User: My target is a DUF2625 family protein from Pseudomonas syringae: MKELKDLVDHRESALPLVEEMLADASVNHQLLPSSAESSSVLTRLQVTTRSTLGTIAYHTGGLLIDRGWLRVLGSGHPLLPRNLADWNEGRADGCLLVADDVVGGFFAINGGGLGDDVGEMYYWAPDTLKWEQLEIAVVNFFRTPQSVIVRPLAAHIDWAAYSPVS
My starting design is a 74-residue minibinder: MIEDLKDERIENMRERLGQIKEYLEEQGDEEAEELIKEVDELLEIVDEQIENGEDDEVLKKVVKKMYEIIEAIE

Computed backbone of the complex, before any changes:
């Protein structure tokens, strides 16, 4: 396992990239201050701050999108008390849980446990109780009015750059 | 494994209903006060389900009402 000093890179941090992505999106957002657990979270995840995942996990307590209606997990904060490491421990096998939404849905990066398409985003819908590839979930939800609000917000995140591996 | 998020679903739903209520309280208008009453009804249902056991059809209706409340805010 790499030590914290090998995971944190102050000169090549992805934080400016995360800030740029959020500024380019026409959606309200807030980066929460990082928690005292940030070093532990990063070390348990074994990702670097050169990745967007590692930067969010270390440099933020999480991201609130559109008043927190979509929340991307980080190191923890009172407005998002789950941290990436604790939330995934015992819950994730072959994936990484990374976000939740205002209706109780969850988002995960597939690591092989949800399907063959490693690195793709999946959504656990609280009404169907099933994981679906985000693209598939979006198509099914757009046939119902209830999904119009949450799904477009998720599309403002560049999930392809949101990788657990650096 | 991941299919077992049902317990986390209901805890997340309760947390999110509380946050929606706080948002509505900050708005303070008449429409927001009516939506708060709907949120409180959903919170009662969720709390009962946590204590007495989850029924997927009941919670599906809660999710549908949460969507309706969010759509009314937008």
How does it sit?

Expert: Mainly along helix 1, where L5 rests against target F106, W124 and W131, E8 and E15 pair with target arginines, and R16 hydrogen-bonds to target backbone. Helix 3 adds contacts around target W69, V103 and P126. All structures and binding outcomes here come from computed models, not measurements. Each step is compared with the parent, the best design so far.

User: Binder I2 touches target W131, and binder V63 touches target P126 and D127. In which direction does I2W/V63H push binding?

Expert: Nowhere; predicted binding stays put. H63 adds target V103, while W2 finds no steady partner. The effects may cancel, or both may be small.

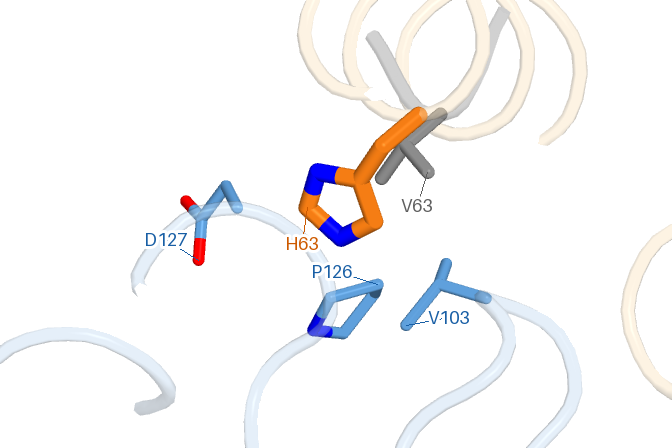
V63H near target V103, P126 and D127, with the old side chain gray, the new one orange and target residues blue. Each close-up shows one of several predicted models, with close polar atoms joined by dashes; only those that persist from model to model count as bonds in the text.

User: I2V/E15K changes that same isoleucine and a glutamate salt-bridged to target R71. It would impair recognition. True?

Expert: True, recognition is predicted to suffer. No reliable pose emerges. Lysine may be repelled by target R71, but neither replacement is tested alone.

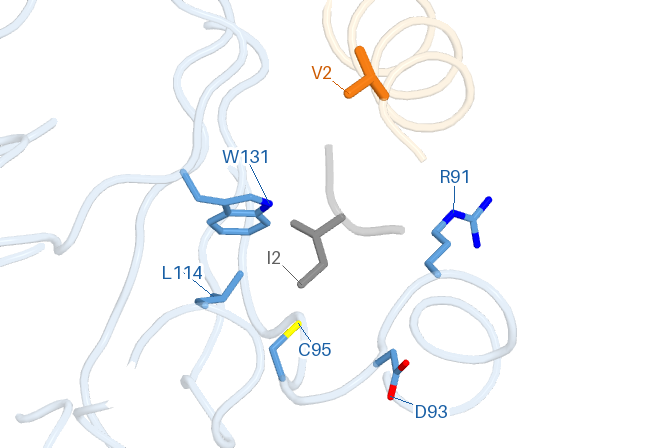
I2V laid onto the parent's pose, near target R91, C95 and W131.

User: Binder K6 touches target L129, and binder R16 bonds to the backbone of target G68, W69 and D101. Is K6R/R16A worth synthesizing for tighter binding?

Expert: Probably not; predicted binding is unchanged. R6 keeps target L129, and A16 touches only target V102. Perhaps R16's hydrogen bonds merely offset the cost of sitting near positive target R71.

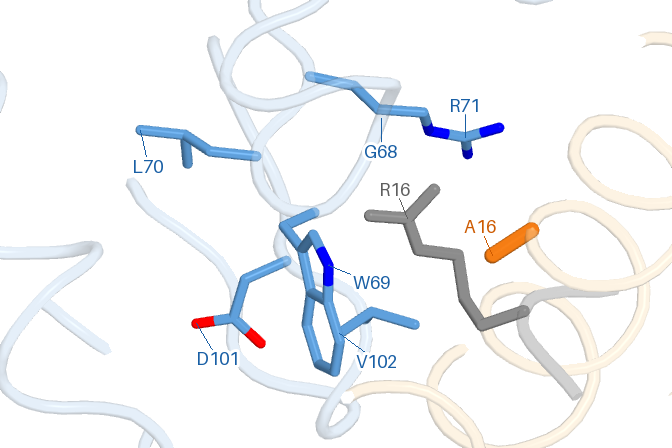
R16A among target G68, W69, R71, D101 and V102.

User: R16F/Q19I replaces that arginine and a glutamine grazing target R71 and L79. Is it an improvement?

Expert: No, modelled binding is neither better nor worse. F16 lies against target R71, D101 and V102, possibly trading hydrogen bonds for packing. I19 makes no lasting contact.

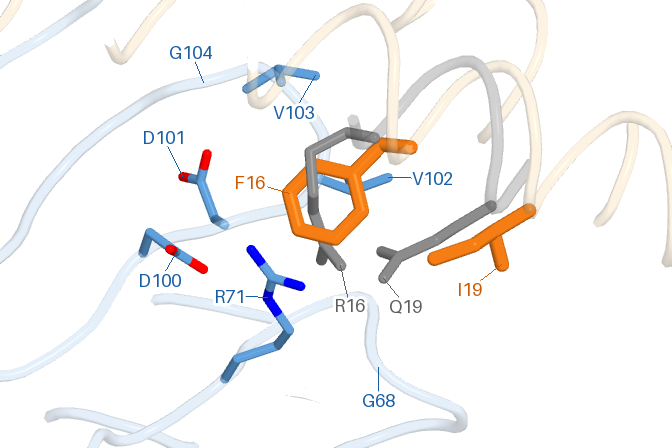
R16F/Q19I with target R71, D101 and V102.

User: Binder I2 still touches target W131, while binder E22 has no steady partner. Which way does I2N/E22Y push binding?

Expert: Upward, in the prediction, so this becomes the parent. N2 hydrogen-bonds to target W124, and binder M1 gains target C95, which may secure the N-terminus. Y22 has no steady contact here, but either replacement could be responsible.

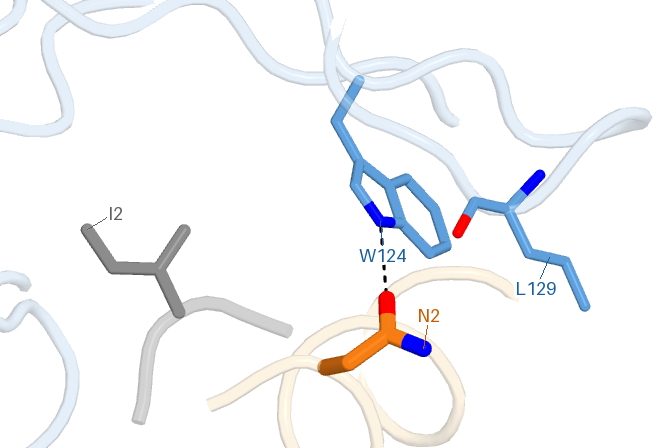
I2N near target W124 and L129, with the old binder laid onto the new pose.

User: Binder Q19 now only brushes target R71. Q19I alone would impair recognition. True?

Expert: Not true; predicted recognition improves, and Q19I is kept. The pose shifts, and I19 settles against target L64, R71 and L79. A nonpolar side chain plausibly suits those leucines, although it did not engage them earlier alongside R16F, so context seems to matter.

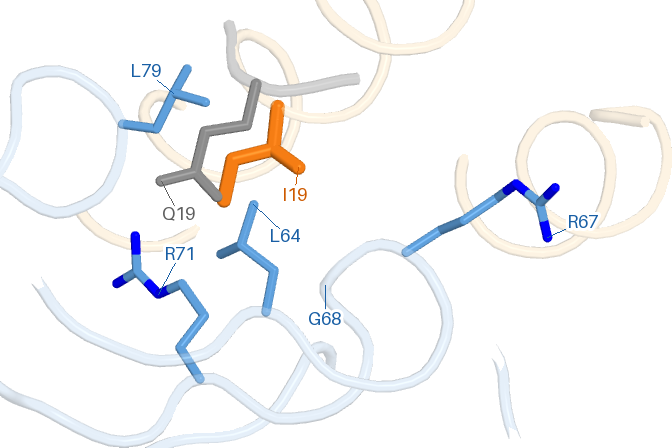
Q19I near target L64, R71 and L79, with the old binder laid onto the new pose.

User: Binder D4 forms a salt bridge with target R91, and binder D56 currently lacks a steady contact. Is D4E/D56M worth making?

Expert: Probably not; computed binding looks unchanged. E4 only skims target G90 and R91, and M56 finds no partner. That salt bridge appears dispensable in this parent.

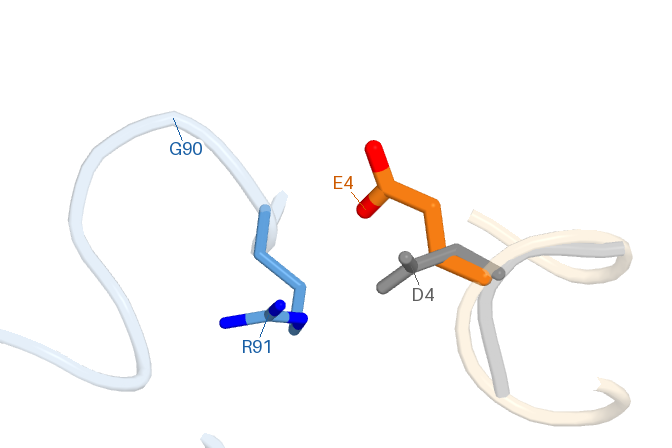
D4E beside target G90 and R91.

User: Binder Y23 hydrogen-bonds to target Q30 and leans on target L64 and R67. Does Y23Q improve binding?

Expert: No, it is a large predicted regression, with no trustworthy pose. Glutamine can also hydrogen-bond, but probably cannot match the ring's reach and packing surface.

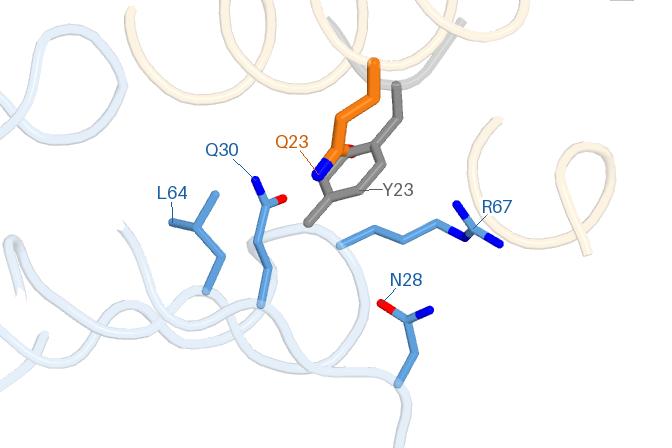
Y23Q with target N28, Q30, L64 and R67.

User: Binder R16 now bonds to target backbone and D100, still close to target R71. Binder I70 grazes target D66, R67, W69 and V102. Where does R16F/I70K send binding?

Expert: Sharply upward in the prediction, and both enter the parent. F16 packs against target G68, W69 and V102. K70 lies along target R67 and W69 and forms a salt bridge with target D66. Aromatic packing, relief of repulsion and the new charge pair may all contribute; this step cannot separate them.

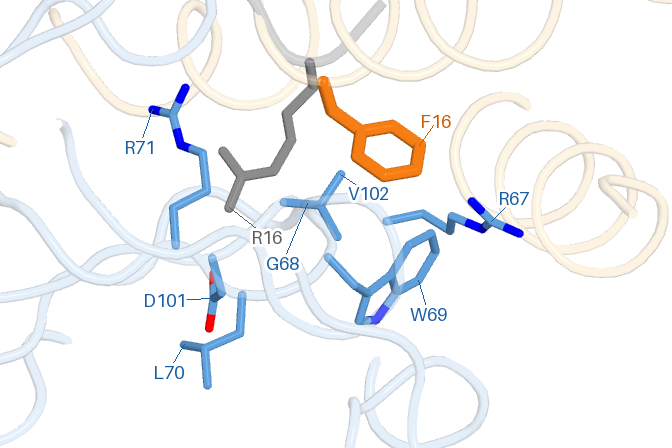
R16F among target G68, W69, R71 and V102.

User: Binder E74 hydrogen-bonds through its backbone to target R67. E74D would impair recognition. True?

Expert: Not true; modelled recognition holds steady. D74 forms a salt bridge with target R67 but sits near negative target D66, so attraction and repulsion may balance.

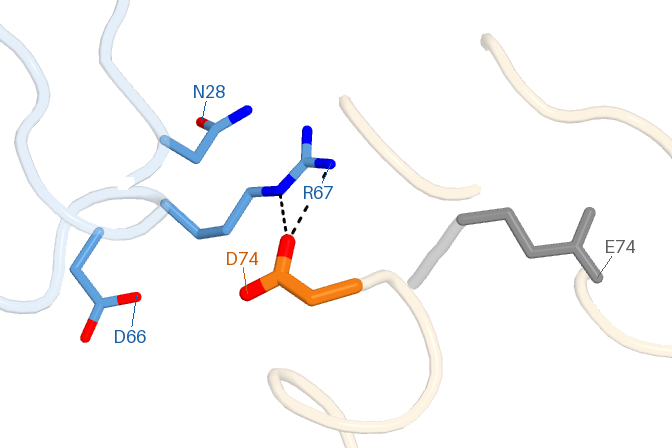
E74D near target D66 and R67, with the old binder laid onto the new pose.

User: Binder M13 touches target V103 and W159, and binder K70 pairs with target D66. Is M13F/K70D worth synthesizing?

Expert: No, it is expected to bind far worse. F13 touches target V102 and V103 but loses W159. D70 pairs with target R67 instead of D66. Losing either original contact could be costly, and the blame cannot be divided.

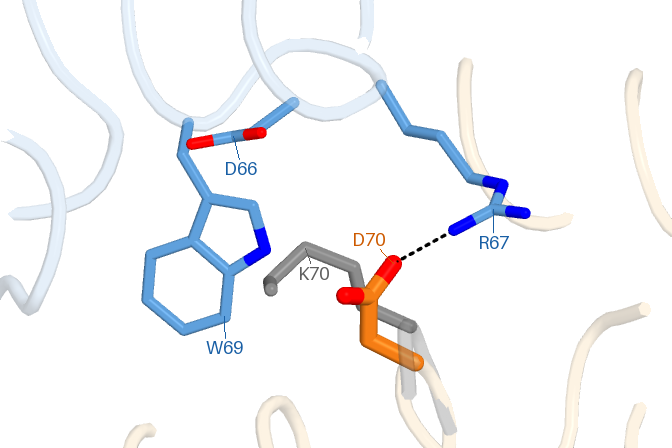
K70D with target D66, R67 and W69.

User: N2S/K70L replaces the binder's partners for target W124 and D66. Is that an improvement?

Expert: No, a predicted regression. S2 touches target W131 without the hydrogen bond to W124, and L70 keeps target R67 and W69 without the salt bridge. Packing apparently fails to make up for one or both polar links.

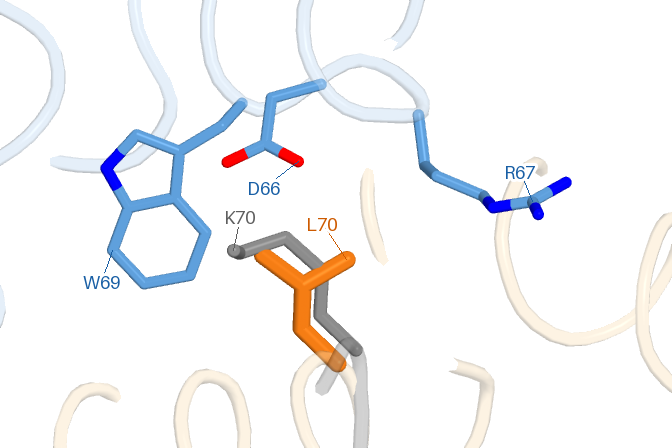
K70L with target D66, R67 and W69.

User: Binder E11 hardly reaches target R82. In which direction does E11Q move binding?

Expert: Neither way, by prediction. Q11 is equally peripheral to target R82, suggesting that this charge contributes little.

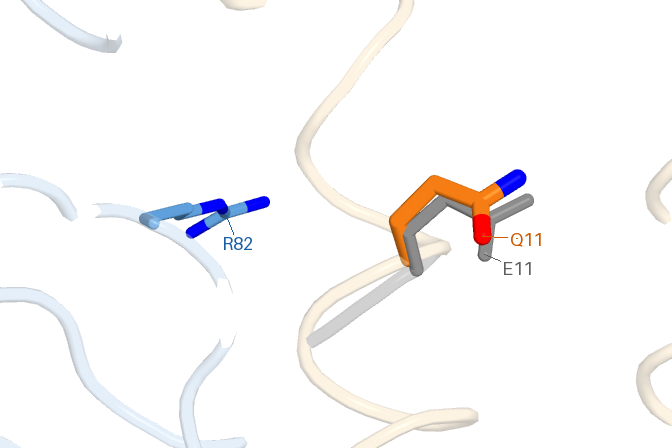
E11Q beside target R82.

User: Binder L5 nestles against target F106, W124 and W131. L5S would impair recognition. True?

Expert: True, predicted recognition weakens. S5 only grazes target W124, and binder N2 loses its hydrogen bond. Serine is probably too small and polar for this aromatic cluster.

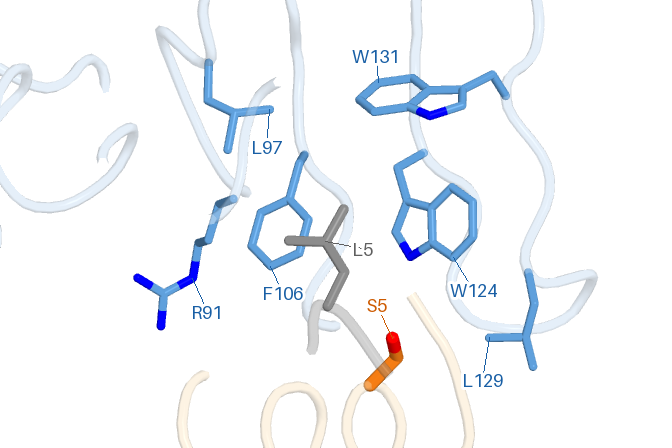
L5S among target F106, W124 and W131.

User: L5Y/I73M changes that leucine and an isoleucine resting on target R67. Is it worth making for tighter binding?

Expert: No, predicted binding is much worse. Y5 keeps the aromatic contacts, adds target L97 and bonds to target R91's backbone, while M73 still touches target R67. However, binder M1 loses target C95 and W131, and binder N2 loses its bond. Tyrosine may crowd the N-terminus, though I73M could share the blame.

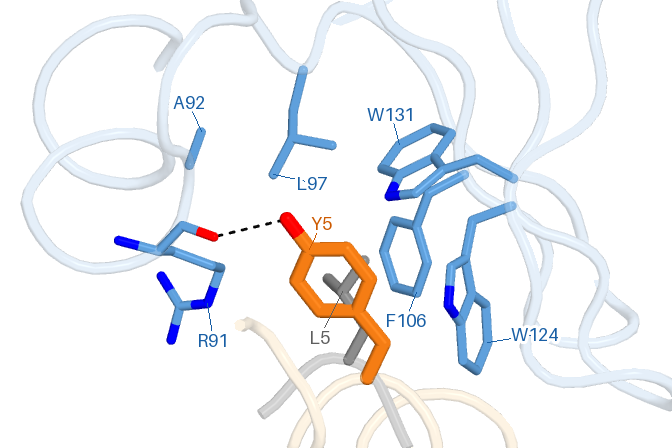
L5Y among target R91, L97, F106, W124 and W131.

User: Binder K64 lies against target Y162. Does K64E represent an improvement?

Expert: No, computed binding is neither better nor worse. E64 has no stable contact, so the lysine's packing probably adds little.

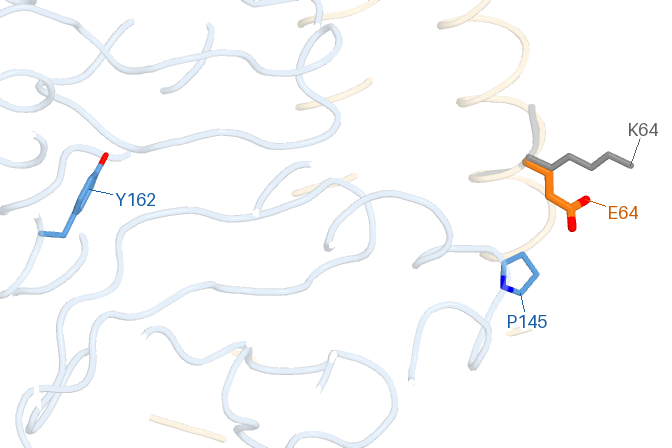
K64E near target P145 and Y162.

User: Binder F16 sits against target G68, W69 and V102. Which way does F16A push binding?

Expert: Steeply downward, in the prediction. A16 retains only target V102, and nearby contacts rearrange. The ring's packing therefore seems important in this parent, since alanine would avoid repulsion from target R71 just as well.

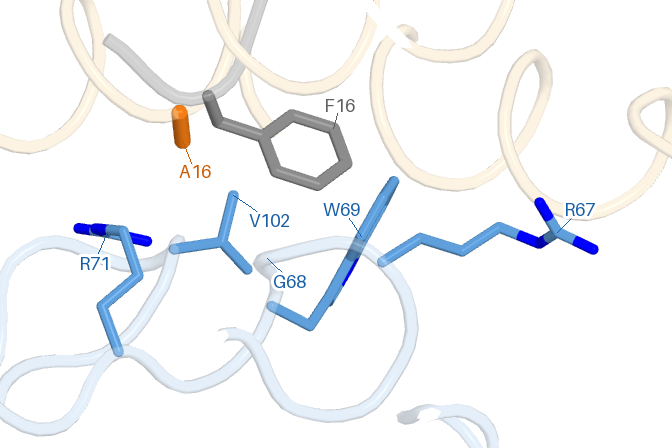
F16A among target G68, W69, R71 and V102.

User: Binder Y22 now rests on target L79. Y22E, restoring the starting residue, would impair recognition. True?

Expert: True, and the predicted loss is large. E22 scarcely reaches target L79, and binder Y23 loses target Q30 and L64. Y22 may both cover the leucine and hold its neighbour in place.

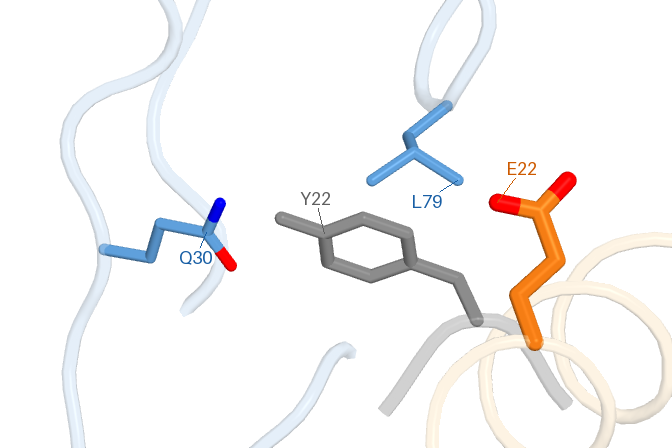
Y22E with target Q30 and L79.

User: Which design is best overall?

Expert: The one carrying I2N/R16F/Q19I/E22Y/I70K, which has a confidently modelled interface and is predicted to bind far better than the start: MNEDLKDERIENMREFLGIIKYYLEEQGDEEAEELIKEVDELLEIVDEQIENGEDDEVLKKVVKKMYEIKEAIE

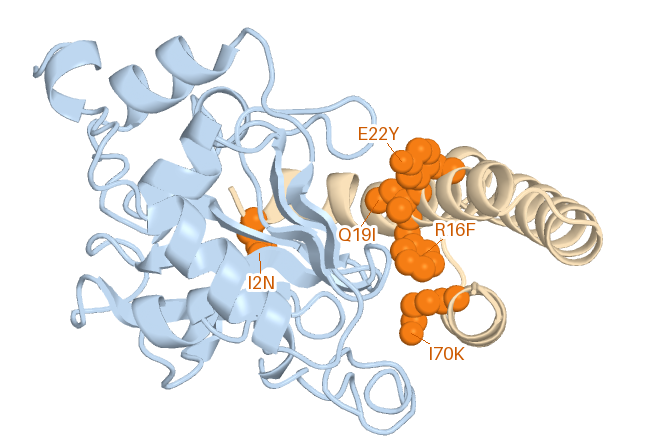
The whole final complex, with the target pale blue, the binder pale orange and side chains that differ from the start as orange spheres.

User: What does this target want from a binder?

Expert: The predictions favor a nonpolar and aromatic face on helix 1: F16 against target G68, W69 and V102, I19 against target L64 and L79, Y22 on target L79, and Y23 reaching target Q30 and L64. These seem to depend on context, since R16F/Q19I brings no gain in the starting design. At binder position 5, a medium-sized hydrophobic leucine suits the target's aromatic cluster best among the residues tried.

They also favor a positive residue at binder position 70 beside target D66, and perhaps asparagine at position 2 bonding to target W124, although neither is tested alone. Binder positions 11, 64 and 74 tolerate the replacements tried.

The predictions argue against removing the rings at binder positions 16, 22 and 23, or making position 5 small and polar. With less certainty, because the replacements come in pairs, they also disfavor tyrosine at 5, lysine at 15 and losing the positive charge at 70.